User: How can a small helical binder grip a surface where acidic side chains, which favor water or a positive partner, lie among hydrophobic ones that favor burial? The target is a DUF2384 domain-containing protein from Pseudomonas.

Target: MCDEDLSHYQGRLETFLNIPPHASDDIVHQLIEVGFSVKQLAVFCRVHDISAKECEVIINPKVLAKKKVSKQRLSSDESDRLFRFVHIYALAEVIFGEMDKAKHWLSTPKVRFSDKCPYRLLSSTPGLQQVERMLIQIAEGMAF

Starting minibinder: MSREELEEELRRLEARYDRLAREFRELVRSSSGGGSMSPPARFIAVLLIKVRRRMERVRREIEEAEQ

Folding the sequences together gives this model.
């Protein structure tokens, strides 16, 4: 039997990034190296109502405009950042119970992050890990 | 909830925990000896924490219902 939360998470990765359920790290790495499409980014941003400011964390707006015209894929770095966004949104959705609450939390400045919104930390792997740690702590506190 | 309902909920949670733990171990084992876990593995770790906390709450409720 599939776990509902795990299936939901895997469904988000598949829907937005075409990552198969239970994909190995090698497959995920290969997809990031090939690069995701501008269309995949656009669908993710539309579904989550991602602002232009938040999208700048994933890809420079001038670079995005050029890639739309030339039909280029995202770079591996841009794709890795998009992957981090999809992952964190799916994780936060499970913790808070709905997408709107996850988005609100990610877009609200936190003293712990020097008054930055958590989405700003997704620009790097260490930043992702800080956001993950806070989400884990929230999940642990909900048990008390 | 009645005591019987709480005990059934606990059995369901324990089964869920066991399934997630197996998936976690398999995913971590298949990423070889790398030190850090992948984001999908970390997601399962969060689920394990969530389920364990719920099991703890249900166990306390069962103890209270025994009175």
């Amino acid at each position: 039997m599939c776990d509902e939360d795990l299936s939901h998470y895997q469904g988000r990765l598949e829907t937005f990034l075409n990552i198969p359920p239970h994909a190995s790290d090698d497959i995920v790495h290969q997809l990031i190296e090939v690069g995701f499409s501008v269309k995949q980014l656009a669908v993710f941003c539309r579904v989550h109502d991602i602002s232009a400011k938040e999208c700048e964390v994933i890809i420079n707006p001038k670079v995005l405009a050029k890639k739309k015209v030339s039909k280029q894929r995202l770079s591996s770095d841009e794709s890795d950042r998009l992957f981090r966004f999809v992952h964190i949104y799916a994780l936060a959705e499970v913790i808070f119970g709905e997408m709107d609450k996850a988005k609100h939390w990610l877009s609200t400045p936190k003293v712990r992050f020097s008054d930055k919104c958590p989405y700003r930390l997704l620009s790097s792997t260490p930043g992702l890990q800080q956001v993950e740690r806070m989400l884990i702590q929230i999940a642990e506190g909900m048990a008390f | 909830m009645s005591r019987e309902e709480l005990e059934e909920e606990l059995r369901r949670l324990e089964a869920r925990y066991d399934r997630l733990a197996r998936e976690f171990r398999e995913l971590v084992r298949s990423s070889s000896g790398g030190g850090s876990m992948s984001p999908p593995a970390r997601f399962i770790a969060v689920l394990l924490i969530k389920v364990r906390r719920r099991m703890e709450r249900v166990r306390r409720e069962i103890e209270e219902a025994e009175q």

Model: The starting model combines both kinds of chemistry. The binder's second helix lays hydrophobic residues against the target's Leu6, Tyr9, Leu91, Val94, Ile95 and Ile136, while basic residues from both helices pair with the target's Asp3, Asp5 and Glu132. All structures and effects here come from prediction rather than measurement, and real binding may differ. Each variant is compared with the parent sequence, meaning the best design so far.

User: Classify the predicted effect of R19K+F43M+V46L on binding.

Model: Decreased. In the parent's second helix, Phe43 rests against the target's Asp5, Leu6, Tyr9, Leu91 and Val94, and Val46 against Leu91, Ile95 and Ile136. Arg19, in the first helix, only grazes the target's Met1. The variant cannot be placed reliably, so its contacts are unknown. Reshaping two central side chains may spoil the fit.

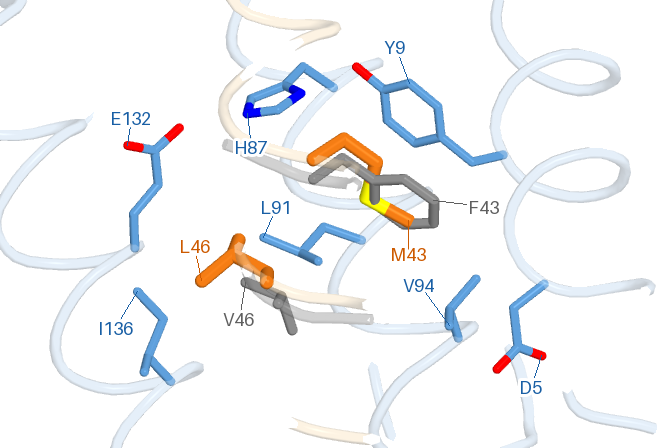
F43M and V46L near the target's Tyr9, Leu91, Val94 and Ile136, with old side chains gray, new ones orange and target residues blue. The close-ups each come from a single predicted structure, whose polar contacts are dashed; the text follows the consensus of the predictions, so the two can differ.

User: Relative to the parent, is R42D+F43W+L47M predicted to be tighter or looser?

Model: Looser, with no dependable pose. The binder's Arg42 forms a salt bridge with the target's Glu132, which aspartate would probably repel. Tryptophan also adds bulk at position 43, and methionine replaces the leucine lying against the target's Asp5 and Leu6. Any of these could contribute.

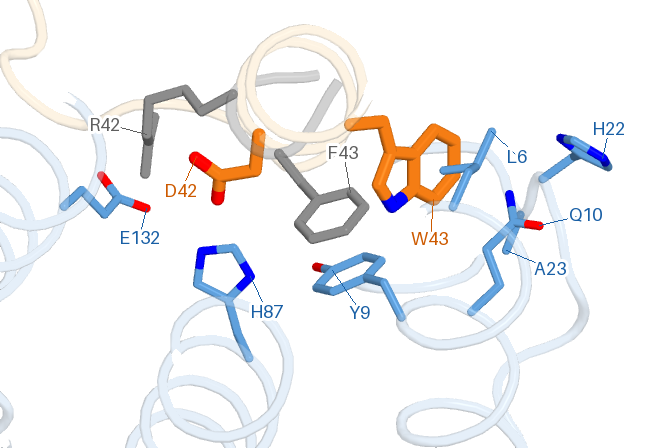
F43W and R42D with the target's Leu6, Tyr9, His87 and Glu132.

User: If we make R16Y+R42Q, do we lose predicted affinity?

Model: Yes, it falls. The binder's Arg16, in the first helix, pairs with the target's Asp3 and Asp5, and neither tyrosine here nor glutamine at position 42 carries a positive charge. The binding mode becomes uncertain, plausibly because salt bridges are removed at separate parts of the site.

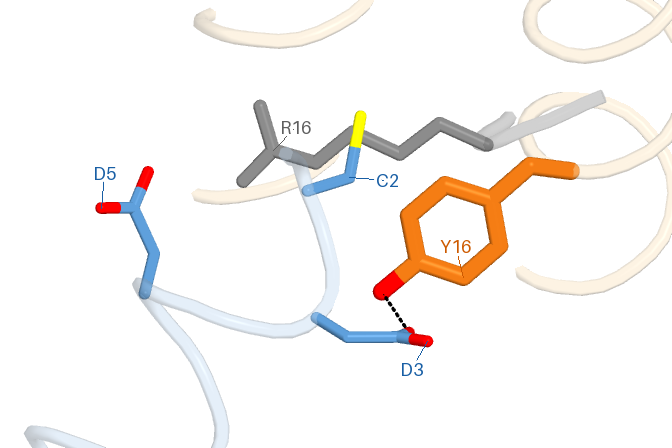
R16Y beside the target's Cys2, Asp3 and Asp5.

User: Summarise the expected consequence of R42Y+I49S.

Model: Reduced binding in the model, with no settled arrangement. Tyrosine gives up the charge facing the target's Glu132, and small, polar serine offers less packing surface than the binder's Ile49, which lies along the target's Glu140.

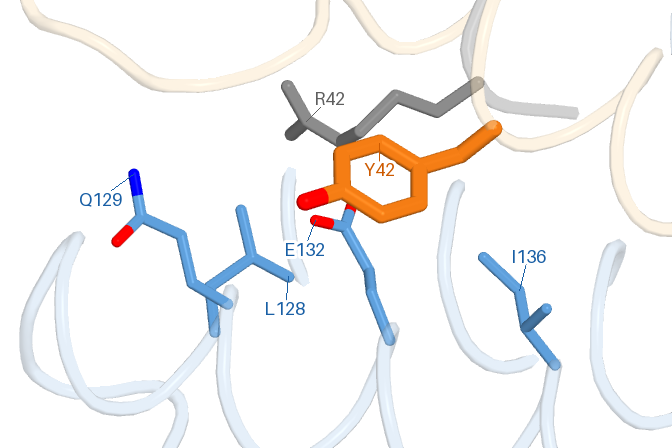
R42Y among the target's Leu128, Gln129, Glu132 and Ile136.

User: Does R16W+S38D+L47M make a better or a worse binder?

Model: A worse one, as predicted. The binder's Ser38, in the connecting loop, hydrogen bonds to the target's Asp25, so aspartate could bring like charges together. Tryptophan cannot keep Arg16's salt bridges, and Leu47 changes too. Without a trustworthy pose, the cause stays open.

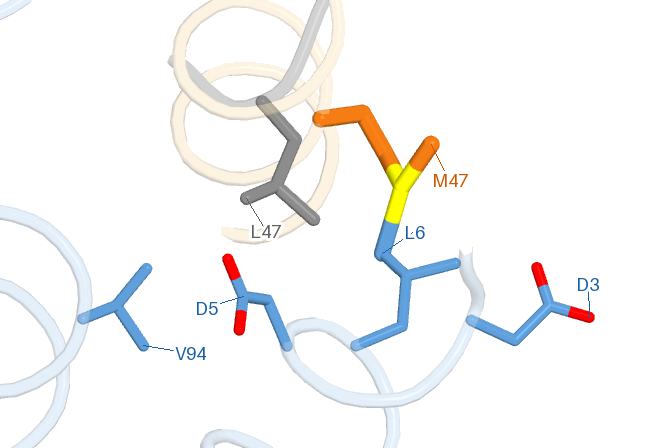
L47M near the target's Asp3, Asp5, Leu6 and Val94.

User: How would you classify R16Y+R53W?

Model: Predicted binding is decreased. The binder's Arg53, in the second helix, only brushes the target's Glu140, so losing Arg16's salt bridges is the easier explanation. However, both changes remove positive charge near acidic target residues, and the model offers no clear pose to separate them.

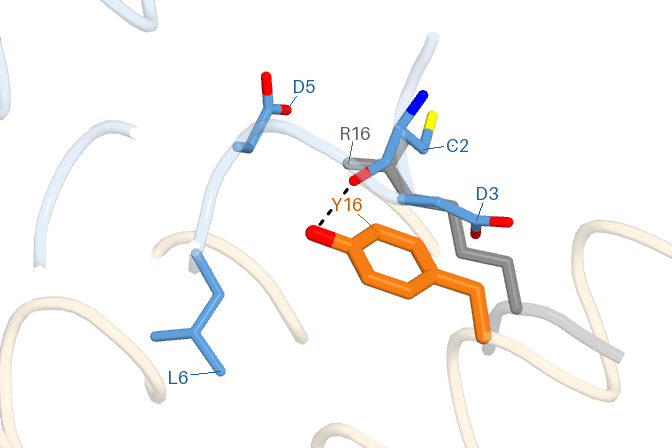
R16Y with the target's Cys2, Asp3, Asp5 and Leu6.

User: Is E23F+R53E expected to be tighter or looser than the parent?

Model: Looser in the prediction. The binder's Glu23 lies against the target's Leu6, where phenylalanine seems chemically reasonable, but the variant finds no convincing placement. Reversing the charge at position 53 may cause repulsion from the target's Glu140.

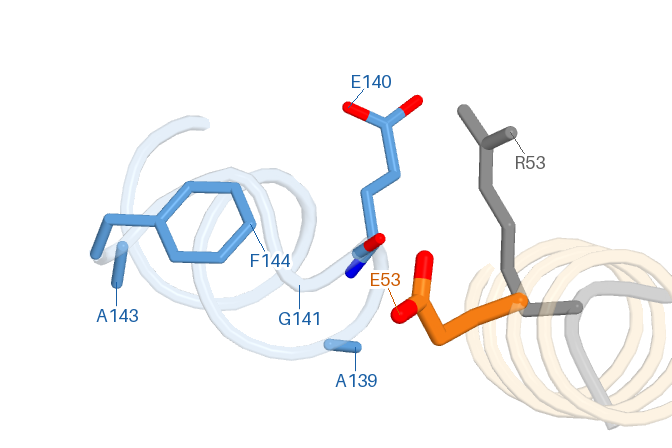
R53E near the target's Ala139, Glu140 and Phe144.

User: Do we lose predicted affinity with G33N+P40L?

Model: No, we gain a great deal, and this becomes the parent sequence. The binder's Pro40, early in the second helix, hardly reaches the target's Tyr9, whereas leucine packs against it. Farther along, the binder's Ile49 gains contact with the target's Ala139, and Arg52 forms a salt bridge with Glu140.

Loop position 33 makes no lasting target contact before or after. Leucine is therefore the likelier contributor, perhaps by covering the aromatic ring and restoring a backbone NH to the helix, but neither change appears alone.

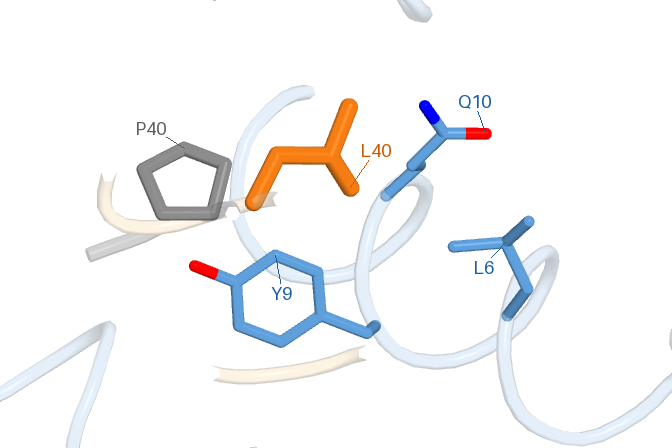
P40L beside the target's Leu6, Tyr9 and Gln10.

User: What is the binding consequence of L20F+R42Y+R53W?

Model: Greatly reduced predicted binding. In this parent, Arg53 hydrogen bonds to the backbone of the target's Glu140 and Met142 and packs against Glu140 and Phe144. Tryptophan keeps only the Met142 and Phe144 contacts. The binder's Tyr42 reaches the target's Ile136 but has no salt bridge to Glu132, and Phe20 adds the target's Cys2 to its Asp3 contact.

The binder's Arg16 also loses its bridge to Asp5, Arg52 its bridge to Glu140, and Lys50 its hydrogen bond to the target's Val94 backbone. Extra packing and a new bridge from the binder's Arg19 to Asp3 apparently cannot compensate.

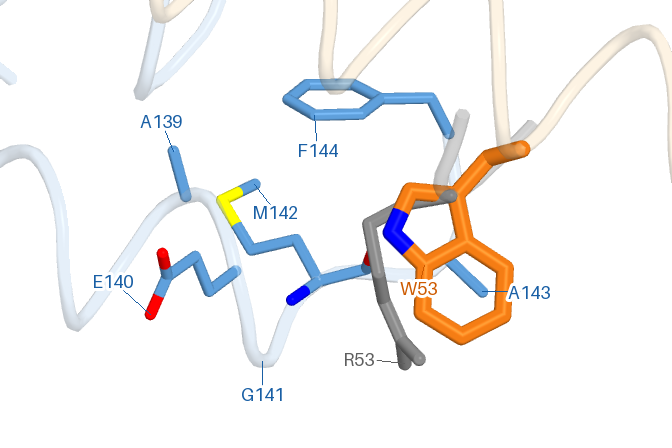
R53W with the target's Glu140, Met142 and Phe144.

User: Is L20R+L47A predicted to be a better or a worse binder?

Model: A much worse one, with no reliable pose. Arginine might seem suited to replace the binder's Leu20 beside the target's Asp3, but it removes a hydrophobic side chain from the first helix. Alanine at position 47 probably leaves a gap against the target's Asp5 and Leu6.

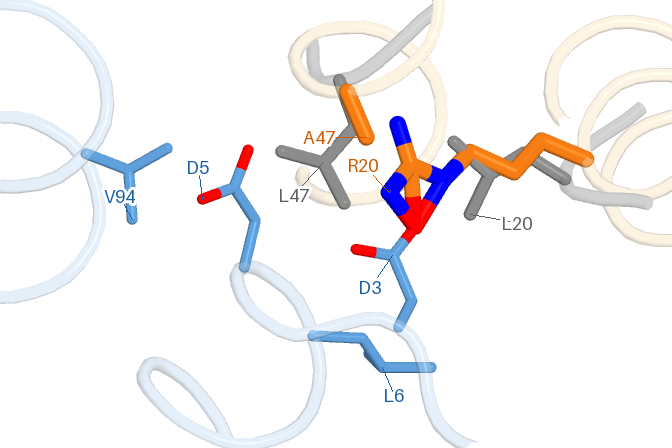
L20R and L47A near the target's Asp3, Asp5, Leu6 and Val94.

User: Classify the expected effect of L20F+V46D.

Model: Sharply decreased, and the modelled placement becomes doubtful. The binder's Val46 sits against the target's Leu91, Ile95 and Ile136, where aspartate would lose its water without gaining a charged partner. That is the likely problem, although Phe20 also belongs to another losing variant.

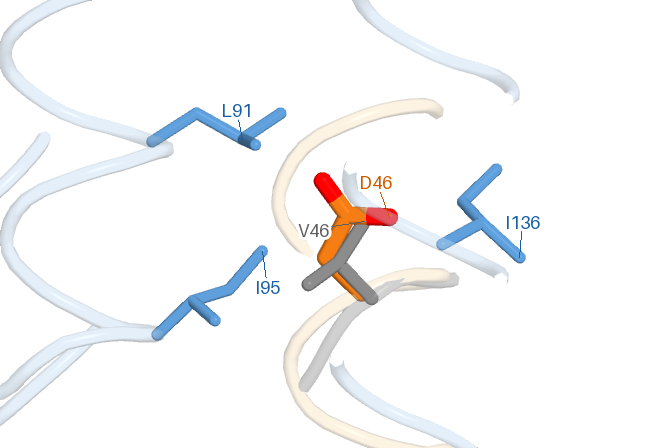
V46D, laid onto the earlier design's pose, with the target's Leu91, Ile95 and Ile136.

User: Is R16H+P39I tighter or looser than the parent?

Model: Far looser, according to the prediction. Histidine is shorter than arginine and mostly neutral, so it is a poor substitute opposite the target's Asp3 and Asp5. The binder's Pro39 starts the second helix against the target's Phe83, and isoleucine may disturb that geometry. No credible pose emerges to tell which matters.

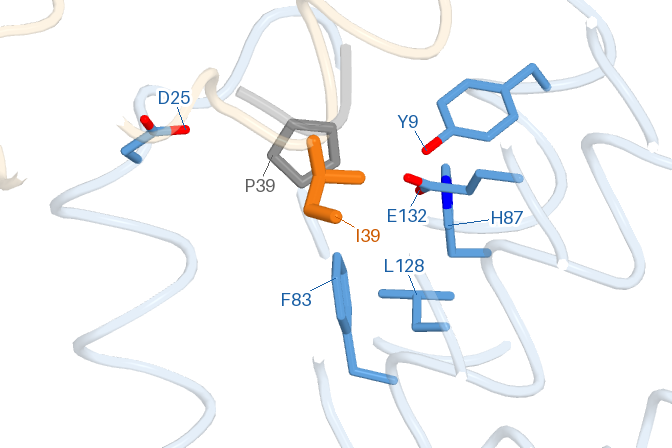
P39I near the target's Tyr9, Asp25, Phe83 and His87.

User: If we make F24K+F43A+L47I, does predicted affinity fall?

Model: No, it rises, and these changes join the parent sequence. The binder's Ala43 retains only the target's Tyr9 from phenylalanine's broad set of contacts. Ile47 keeps leucine's contacts with Asp5 and Leu6, and position 24 has no steady target contact either way. Meanwhile, the binder's Leu40 gains packing against the target's Gln10, and Lys50 against Asp5.

A smaller residue at 43 may let the helix settle better, which would also fit the losses with methionine and tryptophan, though the credit cannot be assigned to one change.

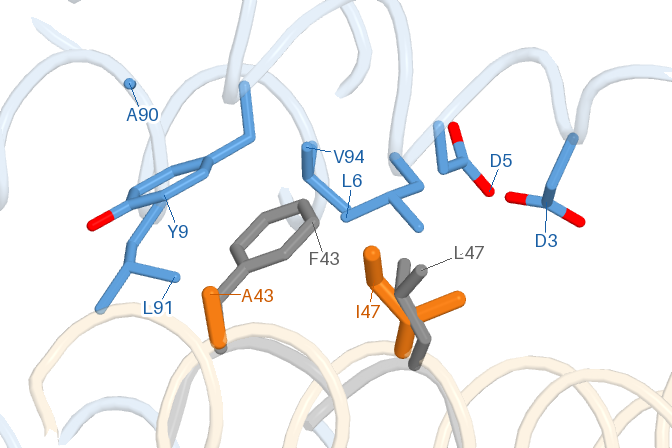
F43A and L47I with the target's Asp5, Leu6, Tyr9, Leu91 and Val94.

User: Summarise the expected effect of E23Q+I44V+R53K.

Model: Essentially unaltered predicted binding, so the parent stays. The binder's Val44 meets the target's Leu6 as isoleucine does. Gln23 loses glutamate's hydrogen bond to the target's His22 and only skims His22 and Leu6. Lys53 loses the bond to the target's Met142 but keeps the one to the Glu140 backbone, along with packing against Glu140 and Phe144. These conservative changes appear tolerable together.

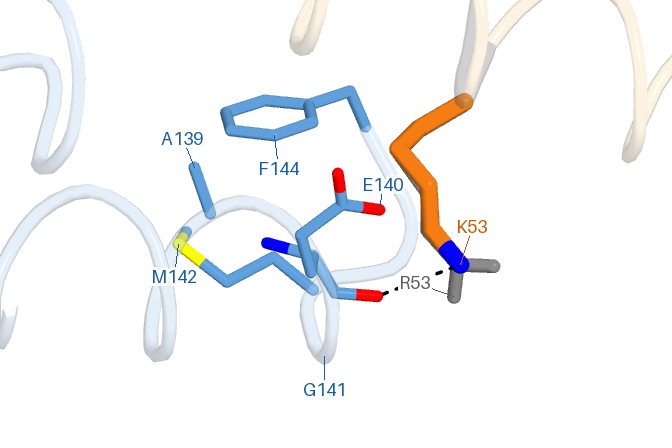
R53K beside the target's Glu140, Met142 and Phe144.

User: Does R42Y+R53F give a better or a worse binder?

Model: A far worse one in the model. The binder's Tyr42 again trades the Glu132 salt bridge for packing against the target's Ile136. Phe53 touches the target's Phe144 but makes neither of arginine's backbone hydrogen bonds. The binder's Pro39 gains the target's His87, while Ile44, Ile49 and Arg54 lose contact with Leu6, Ile136 and Phe144, respectively. Aromatic rings seem unable to replace this pair of arginines.

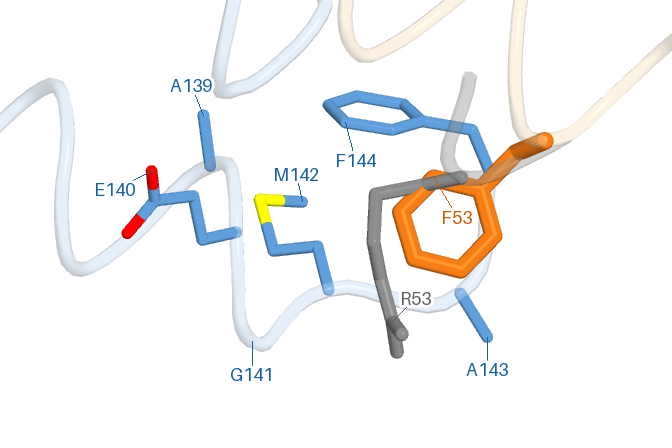
R53F with the target's Glu140, Met142 and Phe144.

User: How do you classify I47V+I49V+R53K?

Model: Predicted binding is greatly decreased, with no well-defined pose. Since Lys53 is tolerated in another combination, suspicion falls on the valines. Each removes a carbon, from the binder's Ile47 against the target's Asp5 and Leu6, and from Ile49 against Ile136, Ala139 and Glu140. The fit may depend on that reach.

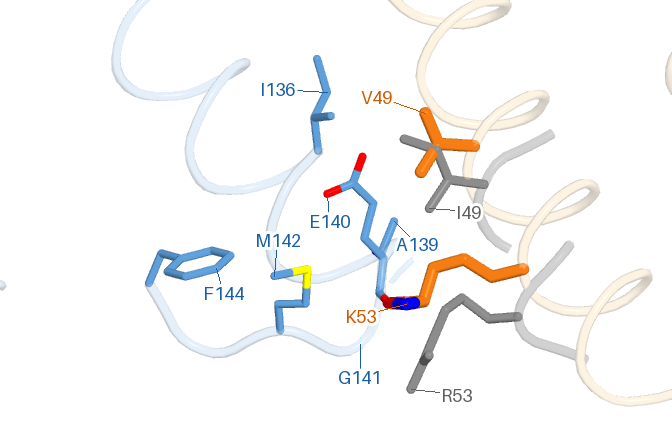
R53K and I49V near the target's Ile136, Ala139, Glu140 and Phe144.

User: Is R16M+S38R predicted to be tighter or looser than the parent?

Model: Looser. The binder's Arg38 turns serine's faint contact with the target's Asp25 into a salt bridge, but Met16 merely packs against Cys2 and Asp3, giving up the bridges to Asp3 and Asp5. The binder's Arg42 and Lys50 gain packing, while Leu20 and Arg54 lose some. Charge seems more valuable at position 16 than in the loop.

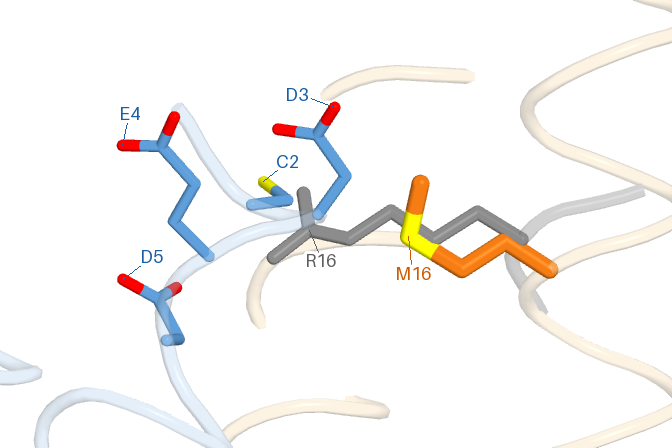
R16M beside the target's Cys2, Asp3 and Asp5.

User: Do we lose affinity with L20V+R52Y?

Model: Yes, predicted affinity falls. The binder's Tyr52 has no stable target contact, whereas arginine pairs with Glu140. Val20 touches the target's Leu6 instead of Asp3. The binder's Glu23 and Leu27 gain contacts, but Arg16 loses its bridge to the target's Asp5, Leu40 leaves Gln10, and Ile49 leaves Ile136. This suggests an unfavorable shift of the whole binder.

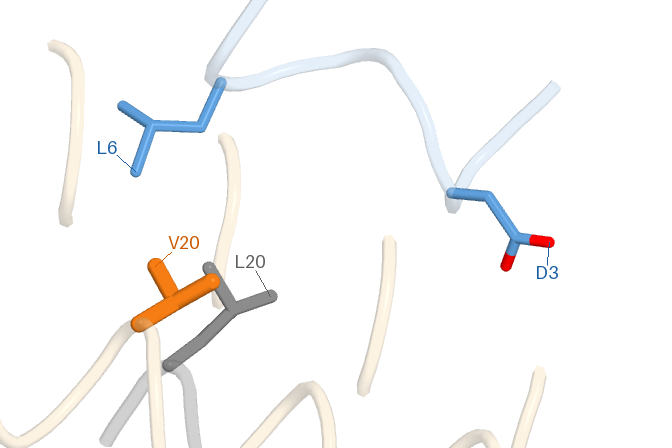
L20V with the target's Asp3 and Leu6.

User: Which design comes out best, and what does this target want?

Model: The best carries F24K+G33N+P40L+F43A+L47I. It is predicted to bind far better than the start, with a confidently modelled interface.

Final sequence: MSREELEEELRRLEARYDRLAREKRELVRSSSNGGSMSPLARAIAVILIKVRRRMERVRREIEEAEQ

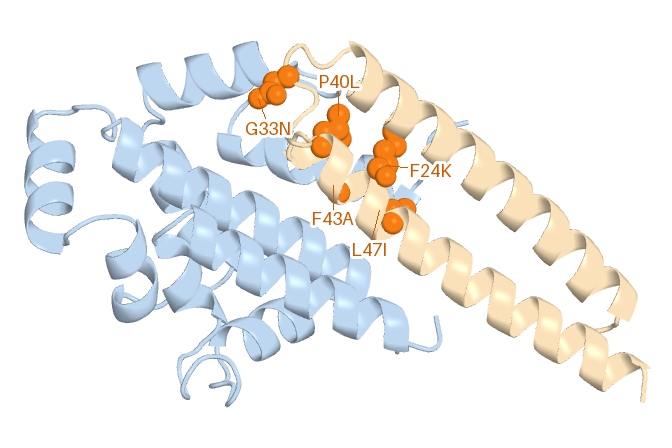
The final complex, with the target pale blue, the binder pale orange and side chains that differ from the start as orange spheres.

The predictions favor a closely fitted hydrophobic face on the binder's second helix. Pro39 meets the target's Phe83, Leu40 and a small Ala43 meet Tyr9, and Ile44 and Ile47 meet Leu6. Val46 covers the target's Leu91, Ile95 and Ile136, and Ile49 reaches Ile136, Ala139 and Glu140.

Around that face, they favor long, positive side chains on the binder: Arg16 for the target's Asp3 and Asp5, Arg42 for Glu132, Lys50 for Asp5 and the Val94 backbone, and Arg52 for Glu140. Position 53 suits arginine, or possibly lysine, against the target's C-terminal backbone and Phe144.

They disfavor replacing those arginines with aromatic, neutral or acidic residues, burying charge at 46, keeping bulk at 43, shortening 47 and 49, or replacing Leu20. Because every variant combines changes, each preference remains an inference.